# Editing a nanobody against a YCII-related protein

The target is a YCII-related domain-containing protein from an Actinomycetes bacterium.

Target sequence: MRDAKTVALVLRGHAWRDELTMREQAEIGGHLGLMVRLSREGVIEAAGPFSLPDERLEGDALGFILFADADLETATQALEDDPARAAGTVAYKVLPWYR

Starting nanobody, numbered sequentially along the chain: QVQLVESGGGLVQAGGSLRLSCAASGRIYSTDVMGWFRQAPGKEREFVAVVVDSGRYTDYAHSVKGRFTISRDNAKNTVYLQMNSLKPEDTAVYYCAVLGFGYRGFQPAYWGQGTQVTVSS

In silico complex, binder last:
């Protein structure tokens, strides 16, 4: 079958505040809480930011998520409950990653 | 860079309560992920509880949900585990941890030395 993993890029959303650091953004704690839960459930294999918590975002991408076994639709559904997404702080781009 | 010291363990009868504390030294942020793990003799270390923010986001192992409560005091740089309705199967060394961003998801980056909890029947 297809030799691909699902990844998500975590991108600045429409409500992202450029004058604030990563840790100061609205609902970023909720985003981290979701990442912890999905990691414990084995839904995500790896996740990490491109910047440290006390830095400001340079560019559009905050970080990435590598899913363990989810297809694109399942991964998208897993991310729907992110409070930071609901607040507009982050946006997701879910992509196949062919190895 | 971060040191974690657990305290509050001891011997308690089944049905009793204990409160564990984990004092952190070094830089800890409110958005850092902190948690408790435990290891019973002959078993692998297992997840117990996790807290993010000042306590806004928590999660628990199924076996302790409803009996244990994790909390956090950022001003004291301390995480707590309130353990109620203790059972003999809760007997273990309890470890505090900071979970860091790593190559393999949210995994413990720093561990404490552990505190023994023994629950007698």
């Amino acid at each position: 079958m297809r030799d691909a993993k699902t990844v998500a890029l975590v991108l600045r959303g429409h409500a992202w505040r450029d004058e604030l650091t990563m840790r100061e953004q609205a609902e970023i704690g909720g985003h981290l809480g979701l990442m912890v839960r999905l990691s414990r459930e084995g839904v995500i294999e790896a996740a990490g930011p491109f910047s440290l918590p006390d830095e400001r975002l340079e560019g559009d991408a905050l970080g990435f998520i590598l899913f363990a076994d989810a297809d694109l639709e399942t991964a998208t559904q897993a991310l729907e409950d992110d409070p930071a997404r609901a607040a507009g702080t982050v946006a997701y781009k879910v992509l196949p990653w062919y190895r | 860079q971060v040191q974690l010291v657990e305290s509050g363990g001891g011997l308690v009868q089944a049905g009793g309560s204990l409160r564990l504390s984990c004092a952190a030294s070094g830089r800890i942020y409110s958005t850092d992920v902190m948690g408790w793990f435990r290891q019973a003799p002959g078993k692998e270390r297992e997840f117990v509880a996790v807290v993010v923010d000042s306590g806004r986001y928590t999660d628990y192992a199924h076996s302790v949900k409803g009996r244990f409560t994790i909390s956090r005091d950022n001003a004291k740089n301390t995480v707590y585990l309130q353990m109620n309705s203790l059972k003999p199967e809760d007997t273990a060394v309890y470890y505090c941890a900071v979970l860091g961003f790593g190559y393999r998801g949210f995994q413990p980056a720093y561990w404490g030395q552990g505190t023994q909890v023994t629950v007698s029947s």

All structures and binding effects here are computed estimates that only experiments could confirm.

## 1. V33A

Does V33A help, hurt or do neither? It is predicted to be neutral. The binder's Val33, in CDR1, rests against Val36 on a target helix, which the shorter alanine hardly reaches. That contact seems dispensable, though a new one between binder Tyr29 and target Asp54 may compensate. The starting design remains the current lead.

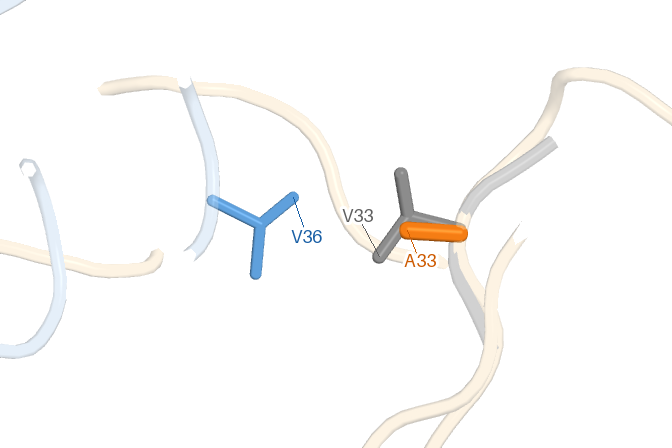
V33A beside target Val36, with the old side chain gray, the new one orange and target residues blue. Only one of the repeated predictions is pictured each time, with dashes for its possible hydrogen bonds; only those that persist from model to model count as bonds in the text.

## 2. V33F/V52F/D59W

Which way would V33F/V52F/D59W move binding? Sharply downward, the prediction says, with no reliable placement of the binder. Binder Val33 and Val52 normally sit against the helix at target Val36 and Gly29, while Asp59 forms a salt bridge with target Arg40. Three aromatic rings may crowd this surface, and tryptophan cannot replace the charge, but no single edit can be blamed.

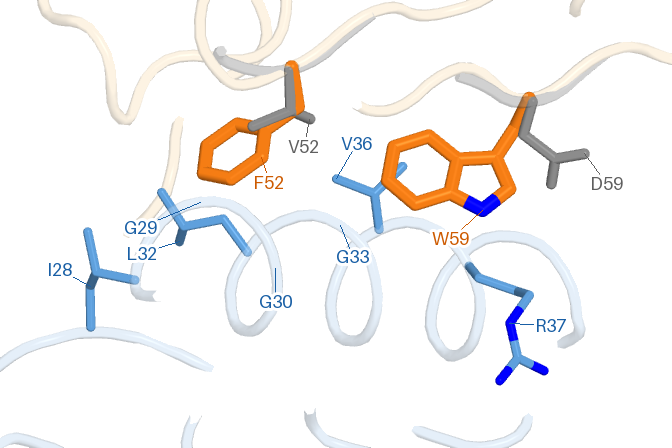
D59W and V52F overlaid on the earlier pose, near target Gly29, Gly33, Val36 and Arg37.

## 3. G105M

How would binding shift with G105M? It would probably stay put. In CDR3, the binder's Gly105 makes a backbone hydrogen bond with target Glu45. Methionine gives this up and lies against target Met35 and Val36, apparently an even trade. Glycine stays.

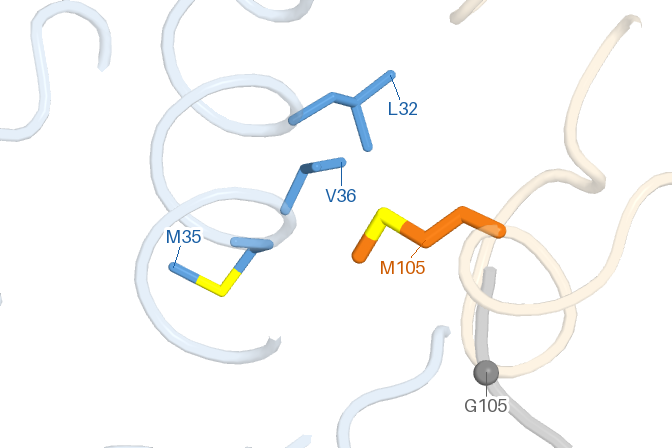
G105M near target Leu32, Met35 and Val36, with the old binder overlaid on the new pose.

## 4. D53G/F101W/R104G

Does D53G/F101W/R104G make the binder stick better? Yes, predicted binding improves, and this variant becomes the current lead. Binder Phe101 only grazed the target, whereas tryptophan's larger ring covers helix residues Leu32 and Met35 and the strand from Ala47 to Pro49. Gly104 forms a backbone hydrogen bond with target Glu45, which arginine scarcely reached. In CDR2, position 53 goes from marginal contact to nothing steady. This variant alone cannot divide the credit.

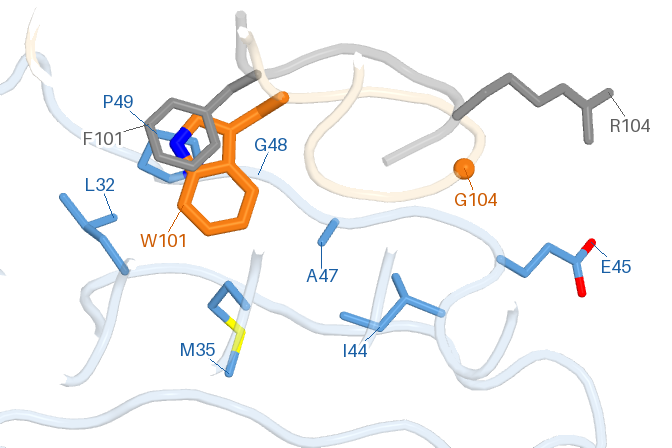
F101W and R104G with target Leu32, Met35, Glu45 and Ala47 to Pro49.

## 5. G104A

What is the verdict on G104A? Detrimental, by prediction. The binder's Ala104 touches target Ala46 but loses the Glu45 hydrogen bond. The pose shifts, and binder Trp101 leaves target Met35 and Ala47 while picking up Pro53. The loop may need glycine's backbone freedom here, so Gly104 stays.

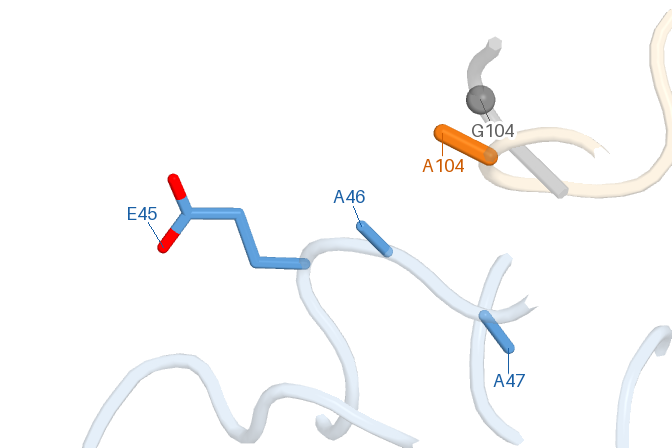
G104A near target Glu45, Ala46 and Ala47, with the old binder overlaid on the new pose.

## 6. V50L/D59E/G102D

Does V50L/D59E/G102D help or hurt? It hurts predicted binding badly, leaving no dependable pose. In the current lead, binder Val50 meets target Val36, Asp59 pairs with target Arg40, and Gly102 hydrogen-bonds to the backbone of target Ala47. Leucine might crowd the helix, or aspartate disturb the strand pairing, but the effects are entangled.

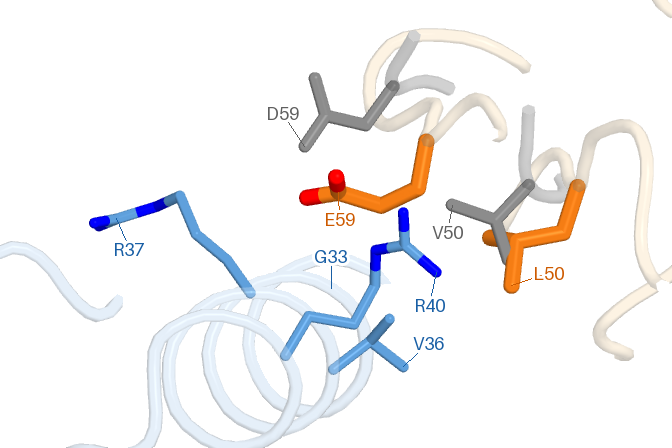
D59E and V50L near target Gly33, Val36, Arg37 and Arg40.

## 7. Y103K

Where would Y103K take binding? Probably nowhere. The binder's Tyr103 only brushes target Glu45 and Ala46, as does lysine, which forms no salt bridge despite the nearby acid. Neither side chain seems to contribute much, and tyrosine stays.

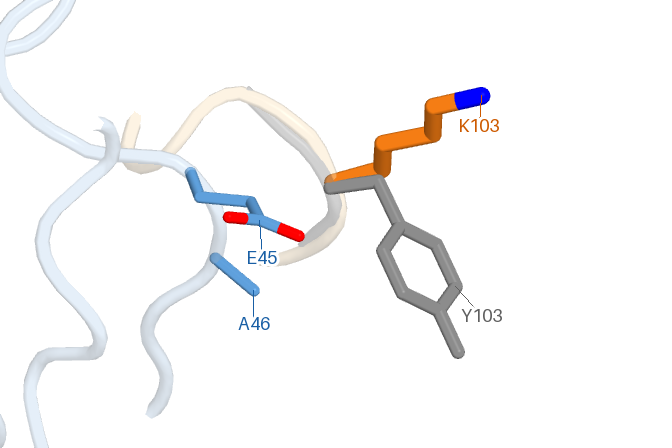
Y103K beside target Glu45 and Ala46.

## 8. F106Y

How would binding respond to F106Y? It would probably strengthen, so Tyr106 joins the current lead. Both rings at this CDR3 position lie against target Leu32, Met35 and Val36, and both residues keep a backbone hydrogen bond to target Ser39. Binder Trp101 actually loses several contacts, so the contacts do not explain the gain.

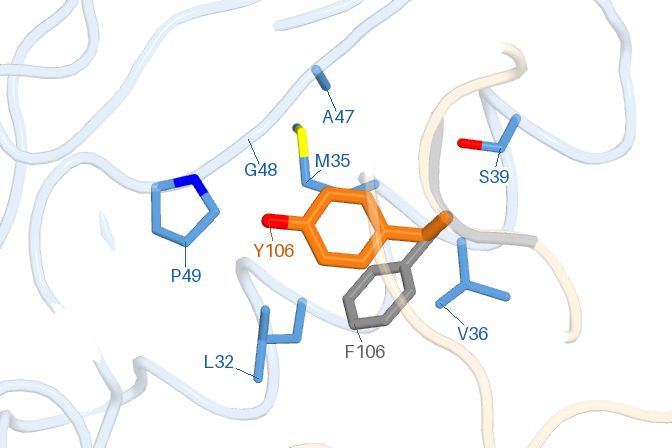
F106Y with target Leu32, Met35, Val36 and Ser39.

## 9. Y57F

Does Y57F improve the grip? No, predicted binding worsens. In CDR2, the binder's Tyr57 lies over target Gly29 and Gly30 and hydrogen-bonds to Glu27. Phenylalanine preserves the packing but lacks the hydroxyl and loses the bond, which likely explains the cost. Tyrosine stays.

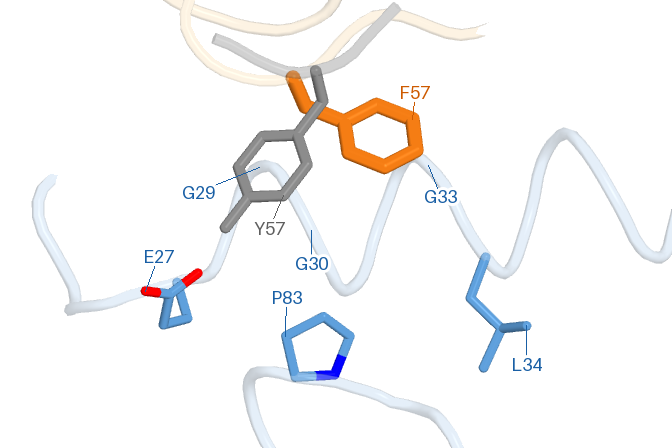
Y57F near target Glu27, Gly29 and Gly30.

## 10. D59E

And the verdict on D59E alone? Neutral, as computed. The binder's longer Glu59 keeps the salt bridge with target Arg40 and also touches Arg37. Either acid seems to serve, which points to the other edits, or their combination, in variant 6. Asp59 stays.

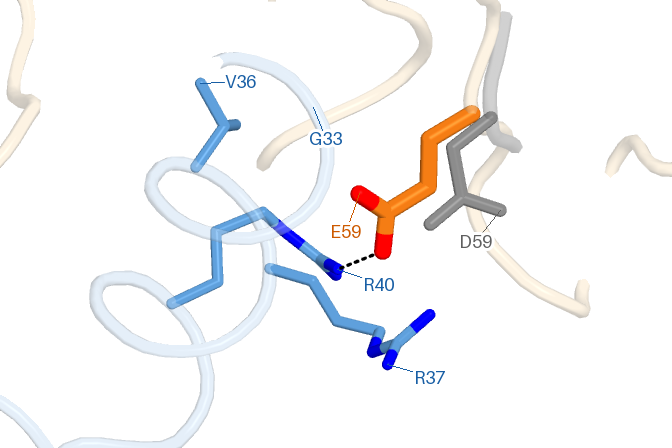
D59E near target Arg37 and Arg40.

## 11. Y106I

Is Y106I a help or a hindrance? A predicted help, and it enters the current lead. The binder's Ile106 keeps target Met35, Val36 and the Ser39 hydrogen bond but releases Leu32. Binder Trp101 regains target Leu32, Met35 and Ala47. A compact side chain may share this hydrophobic patch with tryptophan more easily, though competition for space cannot explain why tyrosine beat phenylalanine.

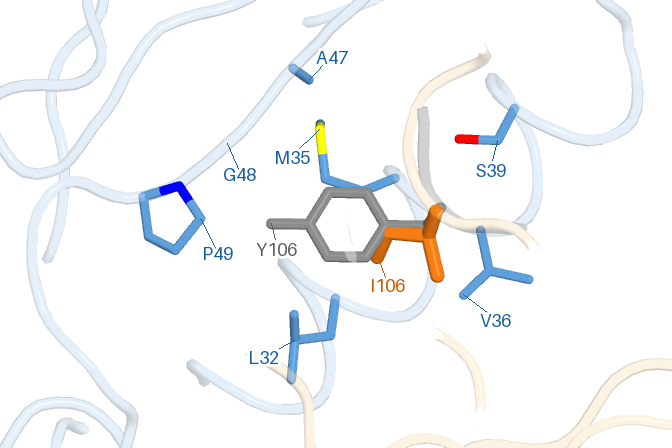
Y106I with target Leu32, Met35, Val36 and Ser39.

## 12. G105A

In which direction would G105A push binding? Far downward, most likely, so glycine stays. The binder's Gly105 now skims target Ser39 and Ile44 through Ala47, while alanine grazes only Ser39. These faint contacts hardly explain so large a loss. Methionine was tolerated in the starting design, so the edited loop may have come to depend on glycine's flexibility.

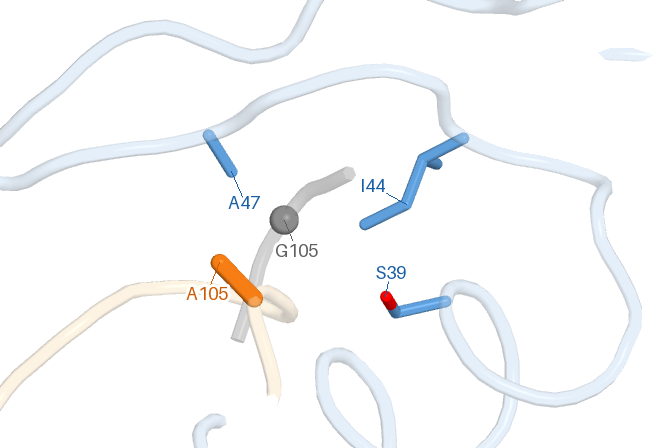
G105A near target Ser39, Ile44 and Ala47.

## 13. G104H

What would G104H do to binding? It would likely weaken it. By now the binder's Gly104 makes backbone hydrogen bonds to both target Ser39 and Glu45. Histidine retains only the Glu45 bond, perhaps because a side chain restricts how the loop bends. Glycine stays.

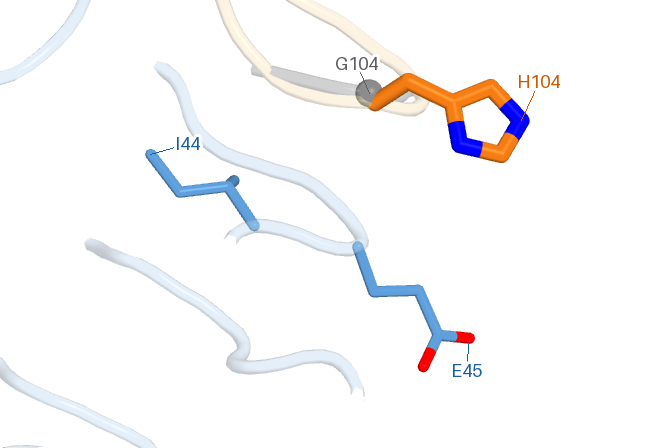
G104H beside target Ile44 and Glu45.

## 14. Y29H/Y57P/G104N

Does Y29H/Y57P/G104N tighten binding? No, it is predicted to loosen it. In CDR1, binder His29 reaches target Leu52, where tyrosine only grazed Pro53. However, Pro57 gives up tyrosine's hold on target Glu27, Gly29 and Gly30, and Asn104 loses the bond to target Ser39. Either loss could contribute, and none of these edits is kept.

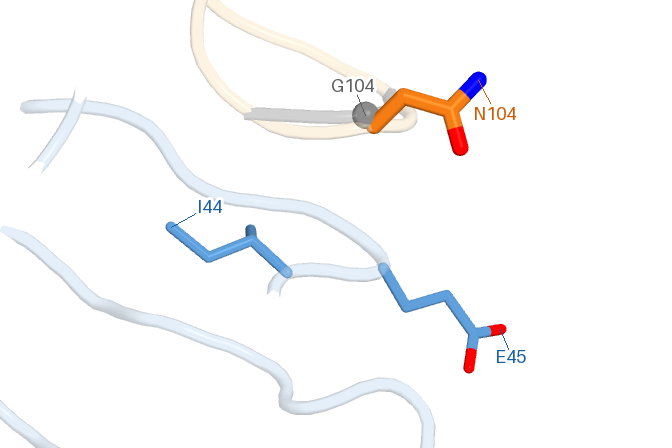
G104N beside target Ile44 and Glu45.

## 15. G104R

What is the call on G104R? Detrimental, the prediction says. Restoring the binder's original arginine keeps the backbone bond to target Glu45 but drops the one to Ser39, with no salt bridge in return. Small and large replacements alike have fared worse, suggesting that glycine's lack of a side chain matters.

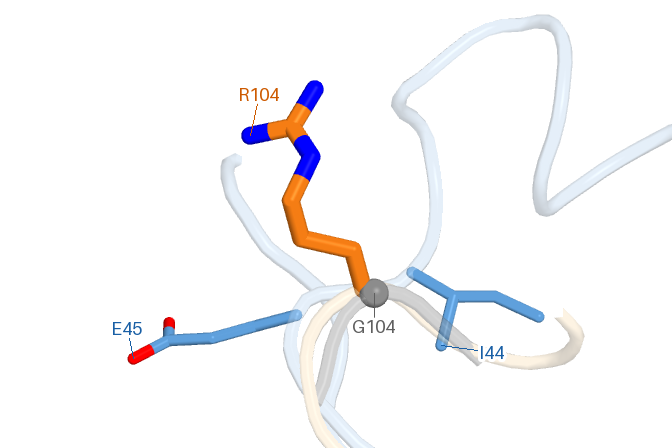
G104R beside target Ile44 and Glu45.

## 16. W101F

Does W101F help, hurt or do neither? It hurts predicted binding. The binder's original phenylalanine still covers target Leu32 and Ala47 to Pro49 but misses Met35. Tryptophan's broader ring appears to span helix and strand better, and it stays.

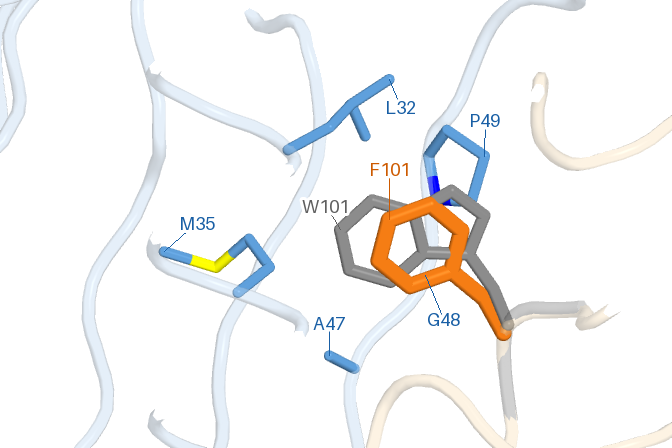
W101F with target Leu32, Met35 and Ala47 to Pro49.

## 17. V52L/G105D/I106T

Which way would binding go with V52L/G105D/I106T? Steeply down, most likely, with no trustworthy pose. Leucine enlarges binder Val52, which sits against target Gly29 and Leu32. Aspartate replaces the sensitive Gly105 near target Glu45, and threonine brings polarity to target Met35 and Val36. Any of these could be costly, and all are discarded.

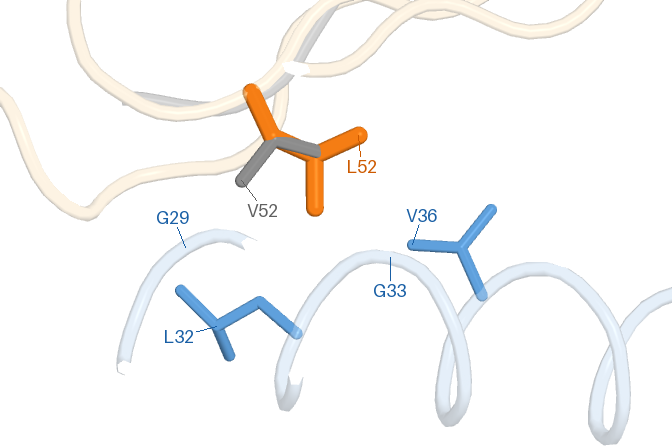
V52L overlaid on the earlier pose, near target Gly29, Leu32, Gly33 and Val36.

## What this target wants

The best design is variant 11, carrying D53G/F101W/R104G/F106I, and it is predicted to bind far better than the start.

Final sequence: QVQLVESGGGLVQAGGSLRLSCAASGRIYSTDVMGWFRQAPGKEREFVAVVVGSGRYTDYAHSVKGRFTISRDNAKNTVYLQMNSLKPEDTAVYYCAVLGWGYGGIQPAYWGQGTQVTVSS

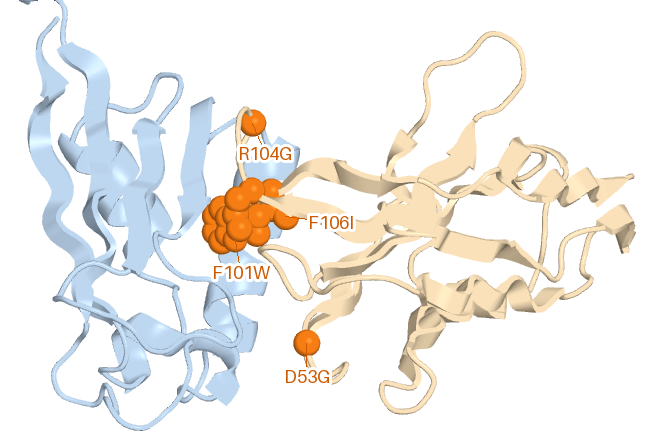
The final complex, with the target pale blue, the binder pale orange and side chains that differ from the start as orange spheres.

The predictions favor a CDR3 that covers the target's hydrophobic patch and pairs with its strand. Binder Trp101 spans target Leu32, Met35 and Ala47 to Pro49, while a compact, nonpolar Ile106 meets Met35 and Val36. Between them, binder Gly102 bonds to the backbone of target Ala47, and Gly104 to Ser39 and Glu45.

The predictions also favor keeping the polar partners: binder Tyr57 with its hydroxyl for target Glu27, and either acid at binder position 59 for target Arg40. Binder Arg56 and Asp32 add salt bridges to target Glu27 and Arg23, though neither was edited. Binder positions 33 and 103 each tolerated a substitution.

In the final loop, the predictions argue against side chains at 104 or 105 and a smaller ring at 101. Enlarging binder Val50 or Val52 against the helix also looks risky, although that evidence comes only from combined edits.